Researcher: The target is bacterial uL13, a protein of the large ribosomal subunit. Its site mixes hydrophobic patches with many lysines and arginines.

Target sequence: MKTFTATPETVTRDWFVVDADGKTLGRIATEIALRLRGKHKPEYTPHVDTGDYIIVINAEKVTVTGNKAQGKTYYSHSGFPGGIKQISFEKLQAHKPEMIIEKAVKGMLPKGPLGRAMFRKLKVYAGAEHNHAAQQPQVLDI

Starting minibinder: GPSEEFVRAARDALEALRAYAEYKERRAEGEDRFYYGADIWYIDIVLDQVDDLPDEEDRAEIFSRIRSLARDLGVKPEVLQDLVRAFRRRYQ

The predicted pose of the binder on its target:
């Protein structure tokens, strides 16, 4: 059994595209977070960002299951008391579908600079087009 | 140096946009209030990224995100510079 520790100098990163069309939010967010953290790699080390770049397309078509489809709400944070507002999943998805995926994934990442580096590797797009053709991303079927 | 100059300019722009978004949020009703709060959430994420001392490629991406945030708030690039100046005068 092979065990090794990644260093910043040994980390390689791949680019993947995840199509959110018809996928369940919780399932894809978990898988995306795992890959951003690099936990799928044998060289995973808790204090080193070993993760990959993840492009998500068709965020506007992601789904939620069961009770969440009718009860899920999102809150904005305000700089003053009493300014907090909420919005349904349906309305948020119609207006800012990227935020749905970004919030779900960010909540699964470590806090602090390491988690911010992982989050930066996430690129979310509402529709089918993205801006990363030059990186020749691989399709990730999840 | 150039990296320090980028950080300063990026923070100034983001803080001006943040102040503008907060002003709009306080005046907004209904769903608009939520979306100004969402803009603030994104601005704070990018502020943290600026403070993490980005490299050359990251700086270009951050600048693109700042322009996108300004567009979402209805702030044209030329107006953004004016907002930065007005923000500094108001909060000095």
């Amino acid at each position: 059994m092979k065990t090794f520790t990644a260093t910043p100098e040994t980390v390689t990163r791949d680019w993947f595209v995840v199509d959110a069309d018809g996928k369940t939010l919780g399932r894809i967010a978990t898988e995306i977070a795992l890959r951003l953290r690099g936990k799928h790699k044998p060289e995973y080390t808790p204090h080193v960002d070993t993760g990959d770049y993840i492009i998500v397309i068709n965020a506007e078509k992601v789904t939620v299951t069961g009770n969440k489809a009718q009860g899920k709400t999102y809150y904005s944070h305000s700089g003053f008391p009493g300014g907090i507002k909420q919005i349904s999943f349906e309305k948020l998805q119609a207006h800012k579908p990227e935020m749905i995926i970004e919030k779900a994934v960010k909540g699964m990442l470590p806090k602090g600079p390491l988690g911010r580096a992982m989050f930066r590797k996430l690129k979310v797009y509402a529709g089918a087009e993205h801006n990363h053709a030059a990186q020749q991303p691989q399709v990730l079927d999840i | 140096g150039p990296s320090e100059e980028f950080v300063r300019a990026a923070r100034d722009a983001l803080e001006a946009l943040r102040a503008y978004a907060e002003y709009k949020e306080r005046r907004a009703e209904g769903e608009d209030r939520f979306y100004y709060g969402a803009d603030i959430w994104y601005i704070d994420i990018v502020l943290d990224q600026v403070d993490d001392l980005p490299d050359e490629e990251d700086r270009a991406e951050i600048f693109s995100r700042i322009r996108s945030l300004a567009r979402d708030l209805g702030v044209k690039p030329e107006v953004l510079q004016d907002l930065v100046r007005a923000f500094r005068r108001r909060y000095q």

Modeller: All structures and effects here are computational, so a prediction, not an assay, decides each outcome.

Researcher: The first trial swaps Y to S at position 35, in the binder's second helix. What happens?

Modeller: Predicted affinity decreases sharply. Y35 rests against target I87, H95 and K96 and hydrogen-bonds to the K91 backbone. Serine probably covers too little of that surface, and the variant has no reliable placement.

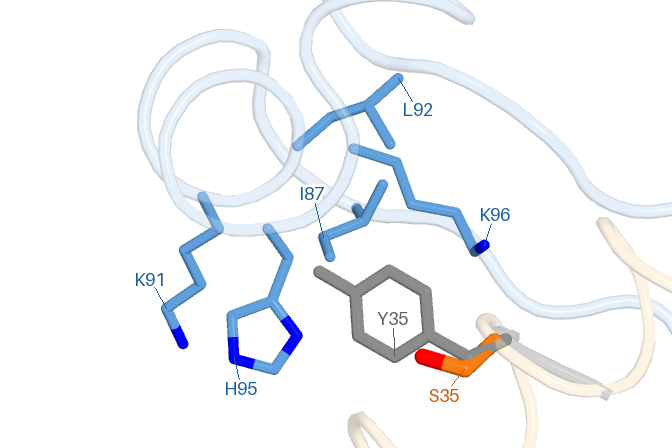
Y to S at position 35, overlaid on the earlier pose near target I87, K91 and H95, with the old side chain gray, the new orange and target residues blue. In every panel, a dashed line is a polar contact in that particular model; a bond that most other predictions lack is treated as absent in the text.

Researcher: What about R to K at position 33, I to V at 45 and D to T at 48, along that helix?

Modeller: They come out far behind in the prediction. The originals touch target F80, K106 and F119, and R116, respectively. The new pose is uncertain, and no single swap can be blamed.

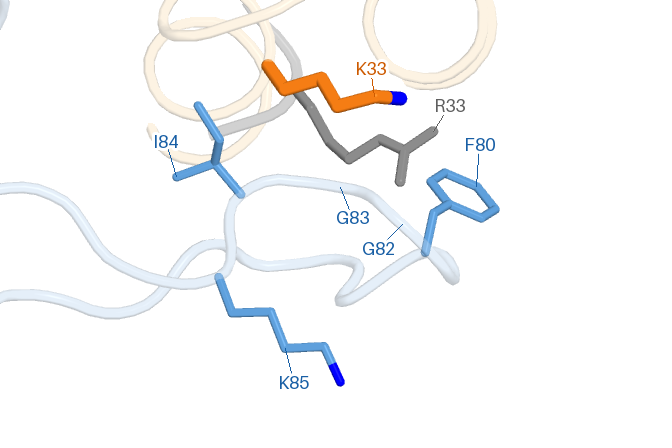
R to K at position 33, near target F80, I84 and K85.

Researcher: And E to A at position 61, in the third helix?

Modeller: The predicted effect is strongly negative. E61 forms a salt bridge with target K123. Alanine offers nothing in its place, which may explain why no convincing pose emerges.

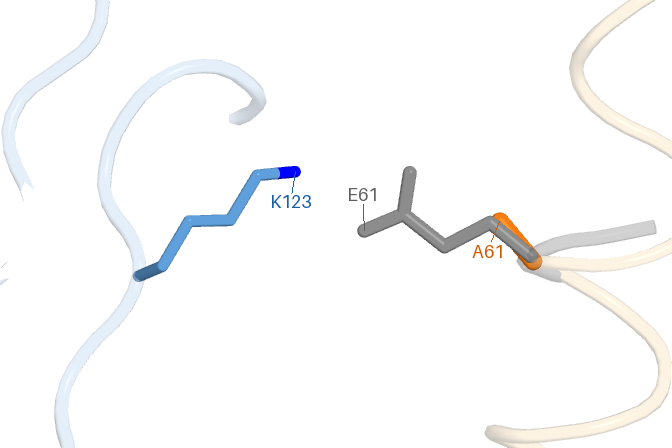
E to A at position 61, overlaid on the earlier pose beside target K123.

Researcher: How does F to E at position 34, in the second helix, fare?

Modeller: Predicted affinity increases, making this the current lead. F34 lies against a target patch including Y74, Y75 and I87. Glutamate keeps I87 and pairs with target K91, so charge attraction plausibly outweighs the lost packing. The pose shifts, and binder E25 trades target S78 for a salt bridge to K85.

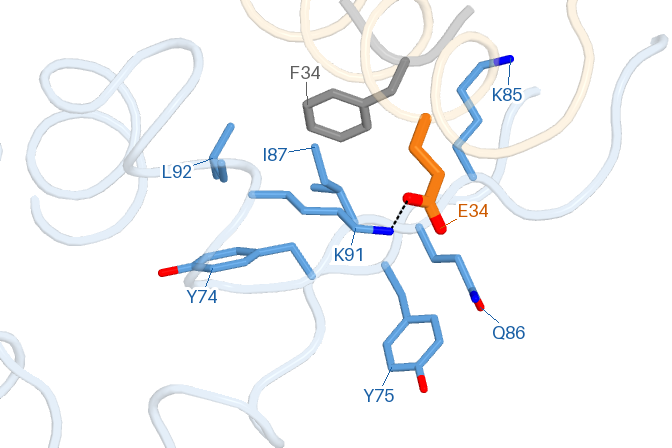
F to E at position 34, among target Y74, Y75, I87 and K91.

Researcher: From there, Y to L at position 35 with I to V at 45?

Modeller: That pair falls far behind in the prediction. L35 keeps tyrosine's target partners, I87, K91 and H95, while V45 keeps target F119 but exchanges M99 for K106. The binder shifts, and its E34 and D39 lose their salt bridges, a possible cause.

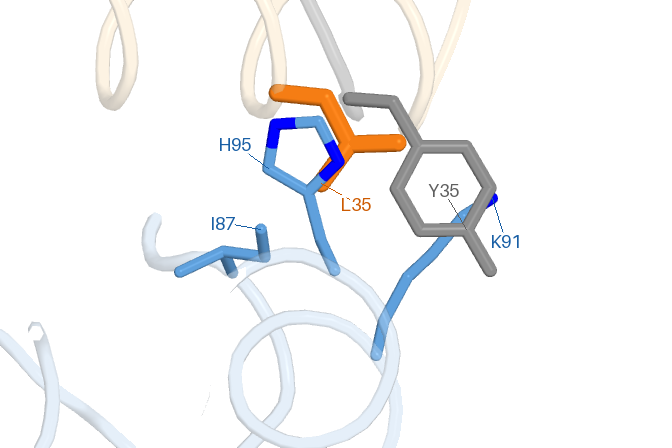
Y to L at position 35, beside target I87, K91 and H95.

Researcher: Suppose we combine E to L at position 34, Y to L at 35 and Q to L at 49?

Modeller: The predicted effect is heavily negative, with no dependable pose. Leucines cannot reproduce E34's salt bridge to target K91 or Q49's hydrogen bond to target R120, though this trial cannot separate the swaps.

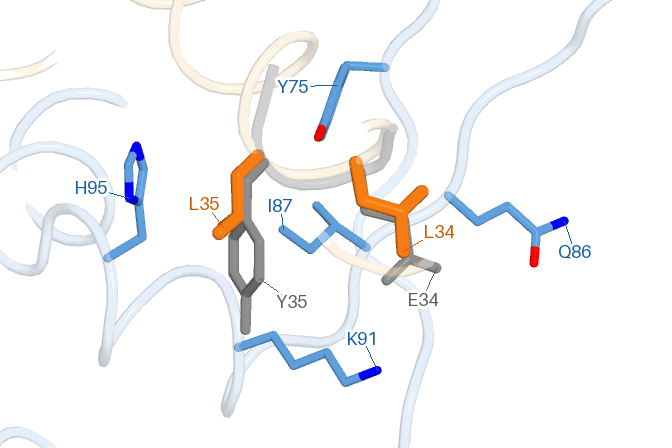
Y to L at position 35 and E to L at 34, near target I87, K91 and H95.

Researcher: And Y to L at position 35 alone?

Modeller: It comes out ahead in the prediction and is kept. Of tyrosine's target partners, leucine retains only H95, so contacts don't explain the gain. It does implicate valine at binder position 45 in the earlier pair's decline.

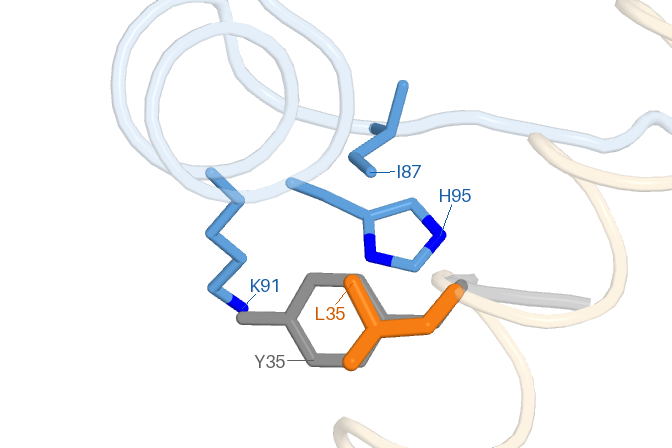
Y to L at position 35, with target I87, K91 and H95.

Researcher: Next, L to N at position 35 with Y to L at 42, two turns along?

Modeller: Predicted affinity decreases steeply, and the binder's placement becomes uncertain. L35 touches target H95, and Y42 covers target K96 and M99. Either added polarity or the missing ring could be responsible.

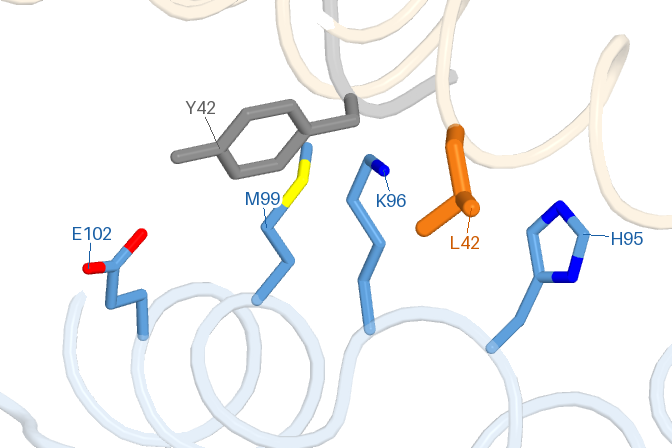
Y to L at position 42, near target K96, M99 and E102.

Researcher: What does Q to L at position 49, late in the second helix, do alone?

Modeller: Its predicted effect is negative. Q49 touches target R116 and F119 and hydrogen-bonds to R120. Leucine keeps F119 and bonds to R120 through its backbone, while binder D58 loses its R120 salt bridge. A polar side chain may help position that arginine.

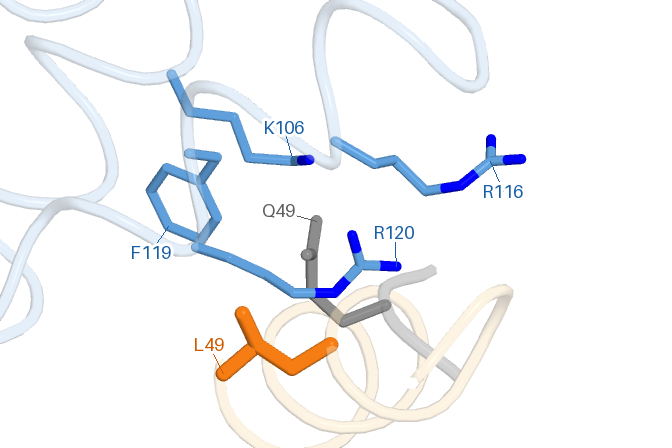
Q to L at position 49, beside target R116, F119 and R120.

Researcher: And Q to F at position 49?

Modeller: That lands far behind in the prediction. The ring still meets target R116 and F119 but lacks the R120 hydrogen bond, again suggesting that packing cannot replace the amide.

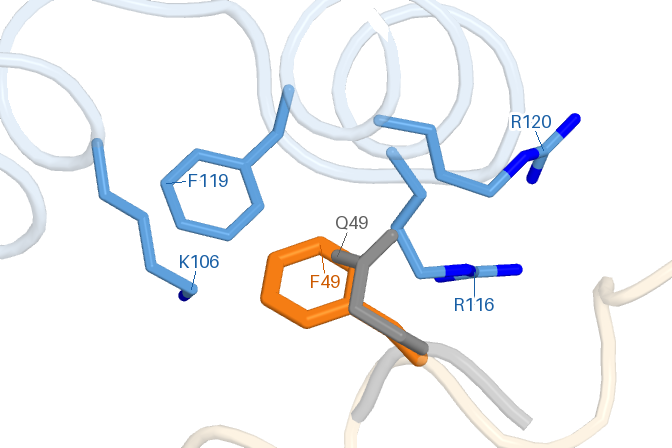
Q to F at position 49, beside target R116, F119 and R120.

Researcher: Nearby, D to N at position 51?

Modeller: Predicted affinity decreases greatly. D51 only grazes target R116, and asparagine finds no lasting partner, so local contacts explain little. Elsewhere, binder E25 loses target K85, and binder W41 loses target Y74 and S76.

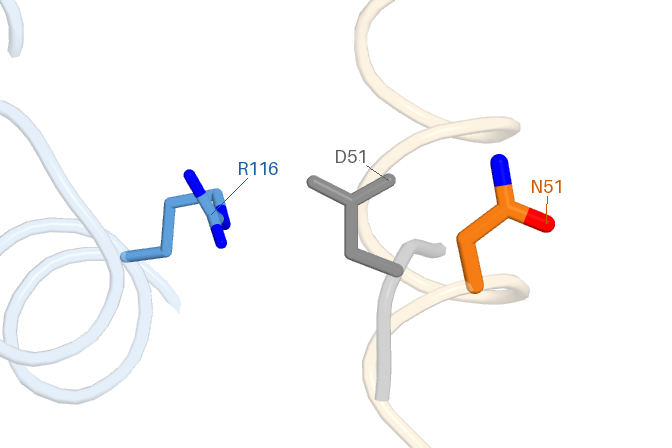
D to N at position 51, near target R116.

Researcher: What of I to A at position 45 with E to Y at 61?

Modeller: The predicted effect is positive, and both join the current lead. Alanine gives up isoleucine's contacts with target M99 and F119 as the pose shifts. Y61 replaces the salt bridge with packing against target K123, V124 and Y125, plus hydrogen bonds to E102 and the V124 backbone. That network may contribute, but neither swap is isolated.

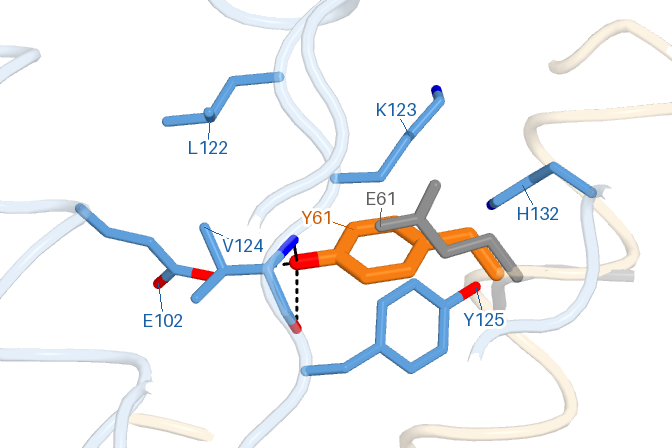
E to Y at position 61, with the old binder overlaid on the new pose, near target E102, K123, V124 and Y125.

Researcher: Then E to R at position 34?

Modeller: It comes out far behind in the prediction. The salt bridge to target K91 disappears, and arginine merely brushes target I84, Q86 and I87.

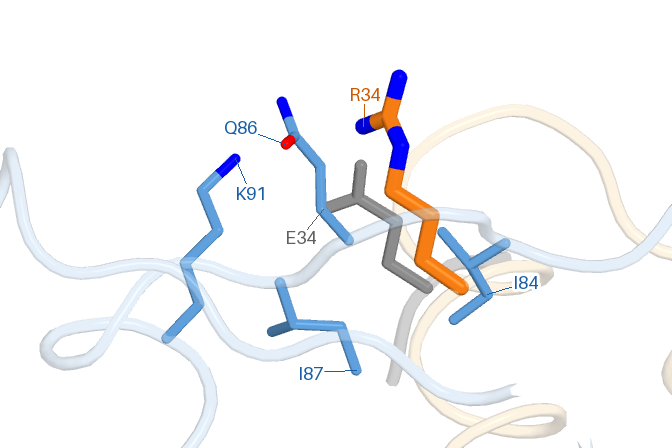
E to R at position 34, near target I84, Q86, I87 and K91.

Researcher: And E to K at position 34?

Modeller: Predicted affinity again decreases sharply. Lysine hydrogen-bonds to the target's Q86 backbone but abandons I87 and K91. Both reversals suggest that K91 prefers an acidic neighbour.

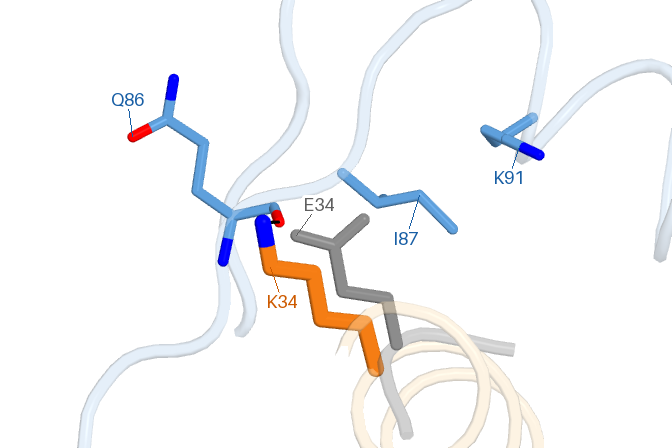
E to K at position 34, near target Q86, I87 and K91.

Researcher: How about E to N at position 31 and A to S at 38, in the second helix, plus Y to F at 61?

Modeller: Together their predicted effect is strongly negative. N31 still touches target K91, adding a hydrogen bond, and position 38 stays marginal. F61 keeps target K123 and Y125 but loses the bonds to E102 and V124. The missing hydroxyl is a plausible, unproven cause.

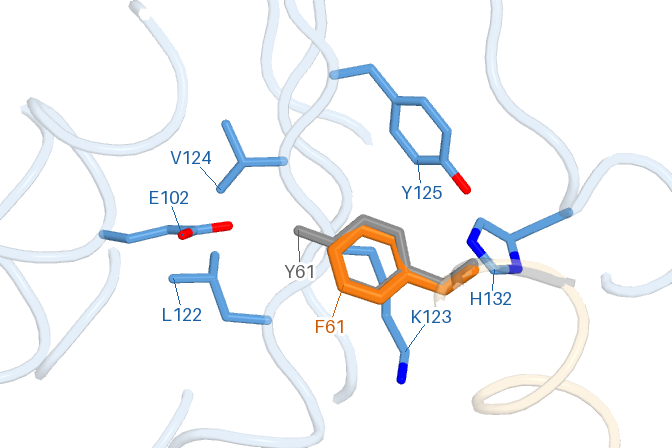
Y to F at position 61, among target E102, K123, V124 and Y125.

Researcher: And E to R at position 31, E to R at 34 and L to I at 35?

Modeller: Predicted affinity decreases markedly. R31 brings positive charge beside target K91, and R34 trades its K91 salt bridge for the target's Q86 backbone. I35 touches target H95 without leucine's backbone hydrogen bond. Repulsion probably contributes.

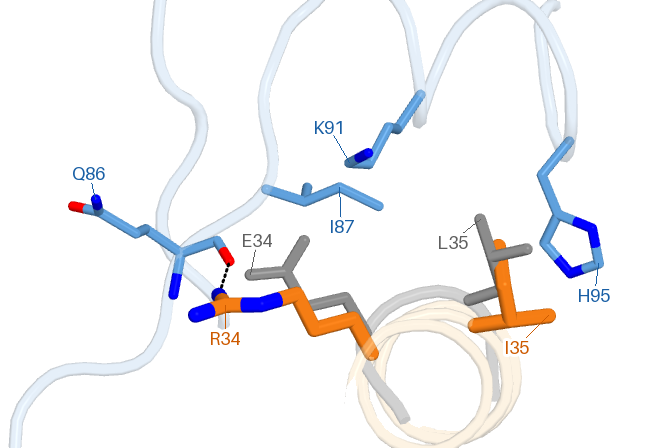
E to R at position 34 and L to I at 35, near target Q86, K91 and H95.

Researcher: What follows from L to F at position 69, in the third helix?

Modeller: A large negative predicted effect. Leucine scarcely reaches target K96, whereas phenylalanine presses against it, and binder D39 loses its salt bridge to that lysine. The bulk may disturb the pairing.

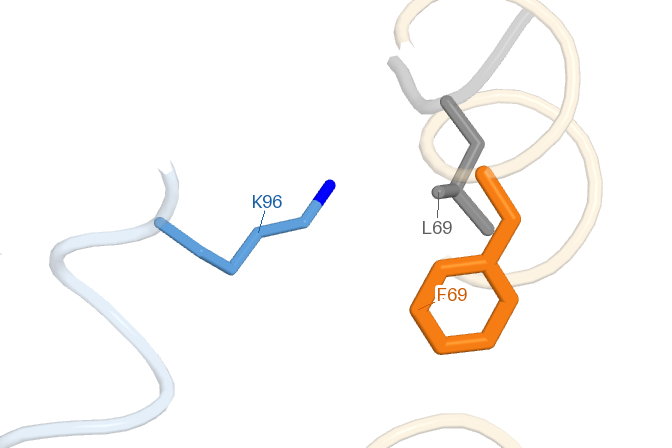
L to F at position 69, beside target K96.

Researcher: And E to D at position 31, L to A at 53 in a loop, and E to A at 57 in the third helix?

Modeller: These come out ahead in the prediction and are kept. D31 adds a salt bridge to target K91, and A53 preserves the backbone bond to target R120. A57 keeps target W15 but releases H132 and Q135, while binder A60 and S64 gain contacts with target N131. The credit belongs to the set.

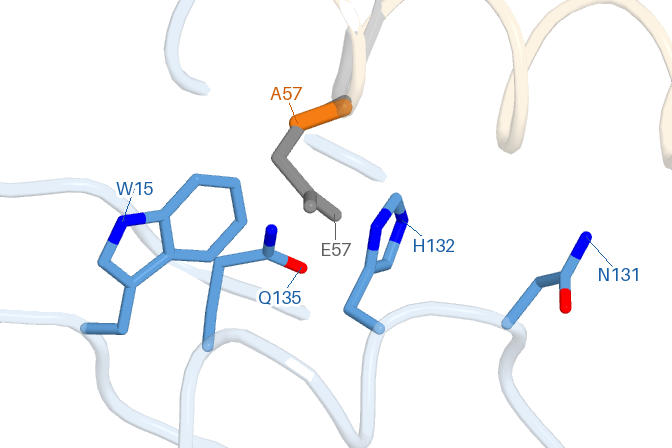
E to A at position 57, near target W15, N131, H132 and Q135.

Researcher: Which design is best overall?

Modeller: That one, far ahead of the start in the prediction. It carries D31, E34, L35, A45, A53, A57 and Y61: GPSEEFVRAARDALEALRAYAEYKERRAEGDDRELYGADIWYIDAVLDQVDDAPDEADRAYIFSRIRSLARDLGVKPEVLQDLVRAFRRRYQ

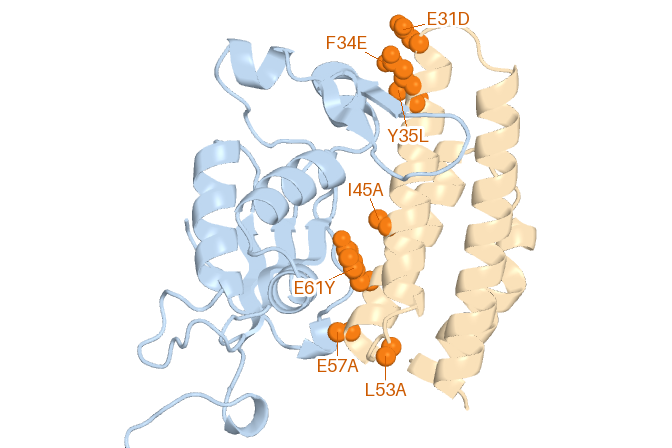
The final complex, with the target pale blue, the binder pale orange and side chains changed from the start as orange spheres.

Researcher: So what does this target want?

Modeller: The predictions favor acids facing its basic residues: binder D31 and E34 at target K91, binder E25 at target K85, binder D39 and D72 at target K96, and binder D52 and D58 at target R120.

They also favor leucine at position 35 against target H95, aromatic W41 and Y42 around target M99, and tyrosine at 61, which both packs and hydrogen-bonds. Position 49 prefers glutamine to the hydrophobics tried, at least in the earlier pose.

They disfavor positive charge at binder position 34, serine at 35, alanine at 61, neutralizing D51 and phenylalanine at 69. Valine at 45 is also suspect, although alanine there is accepted alongside Y61.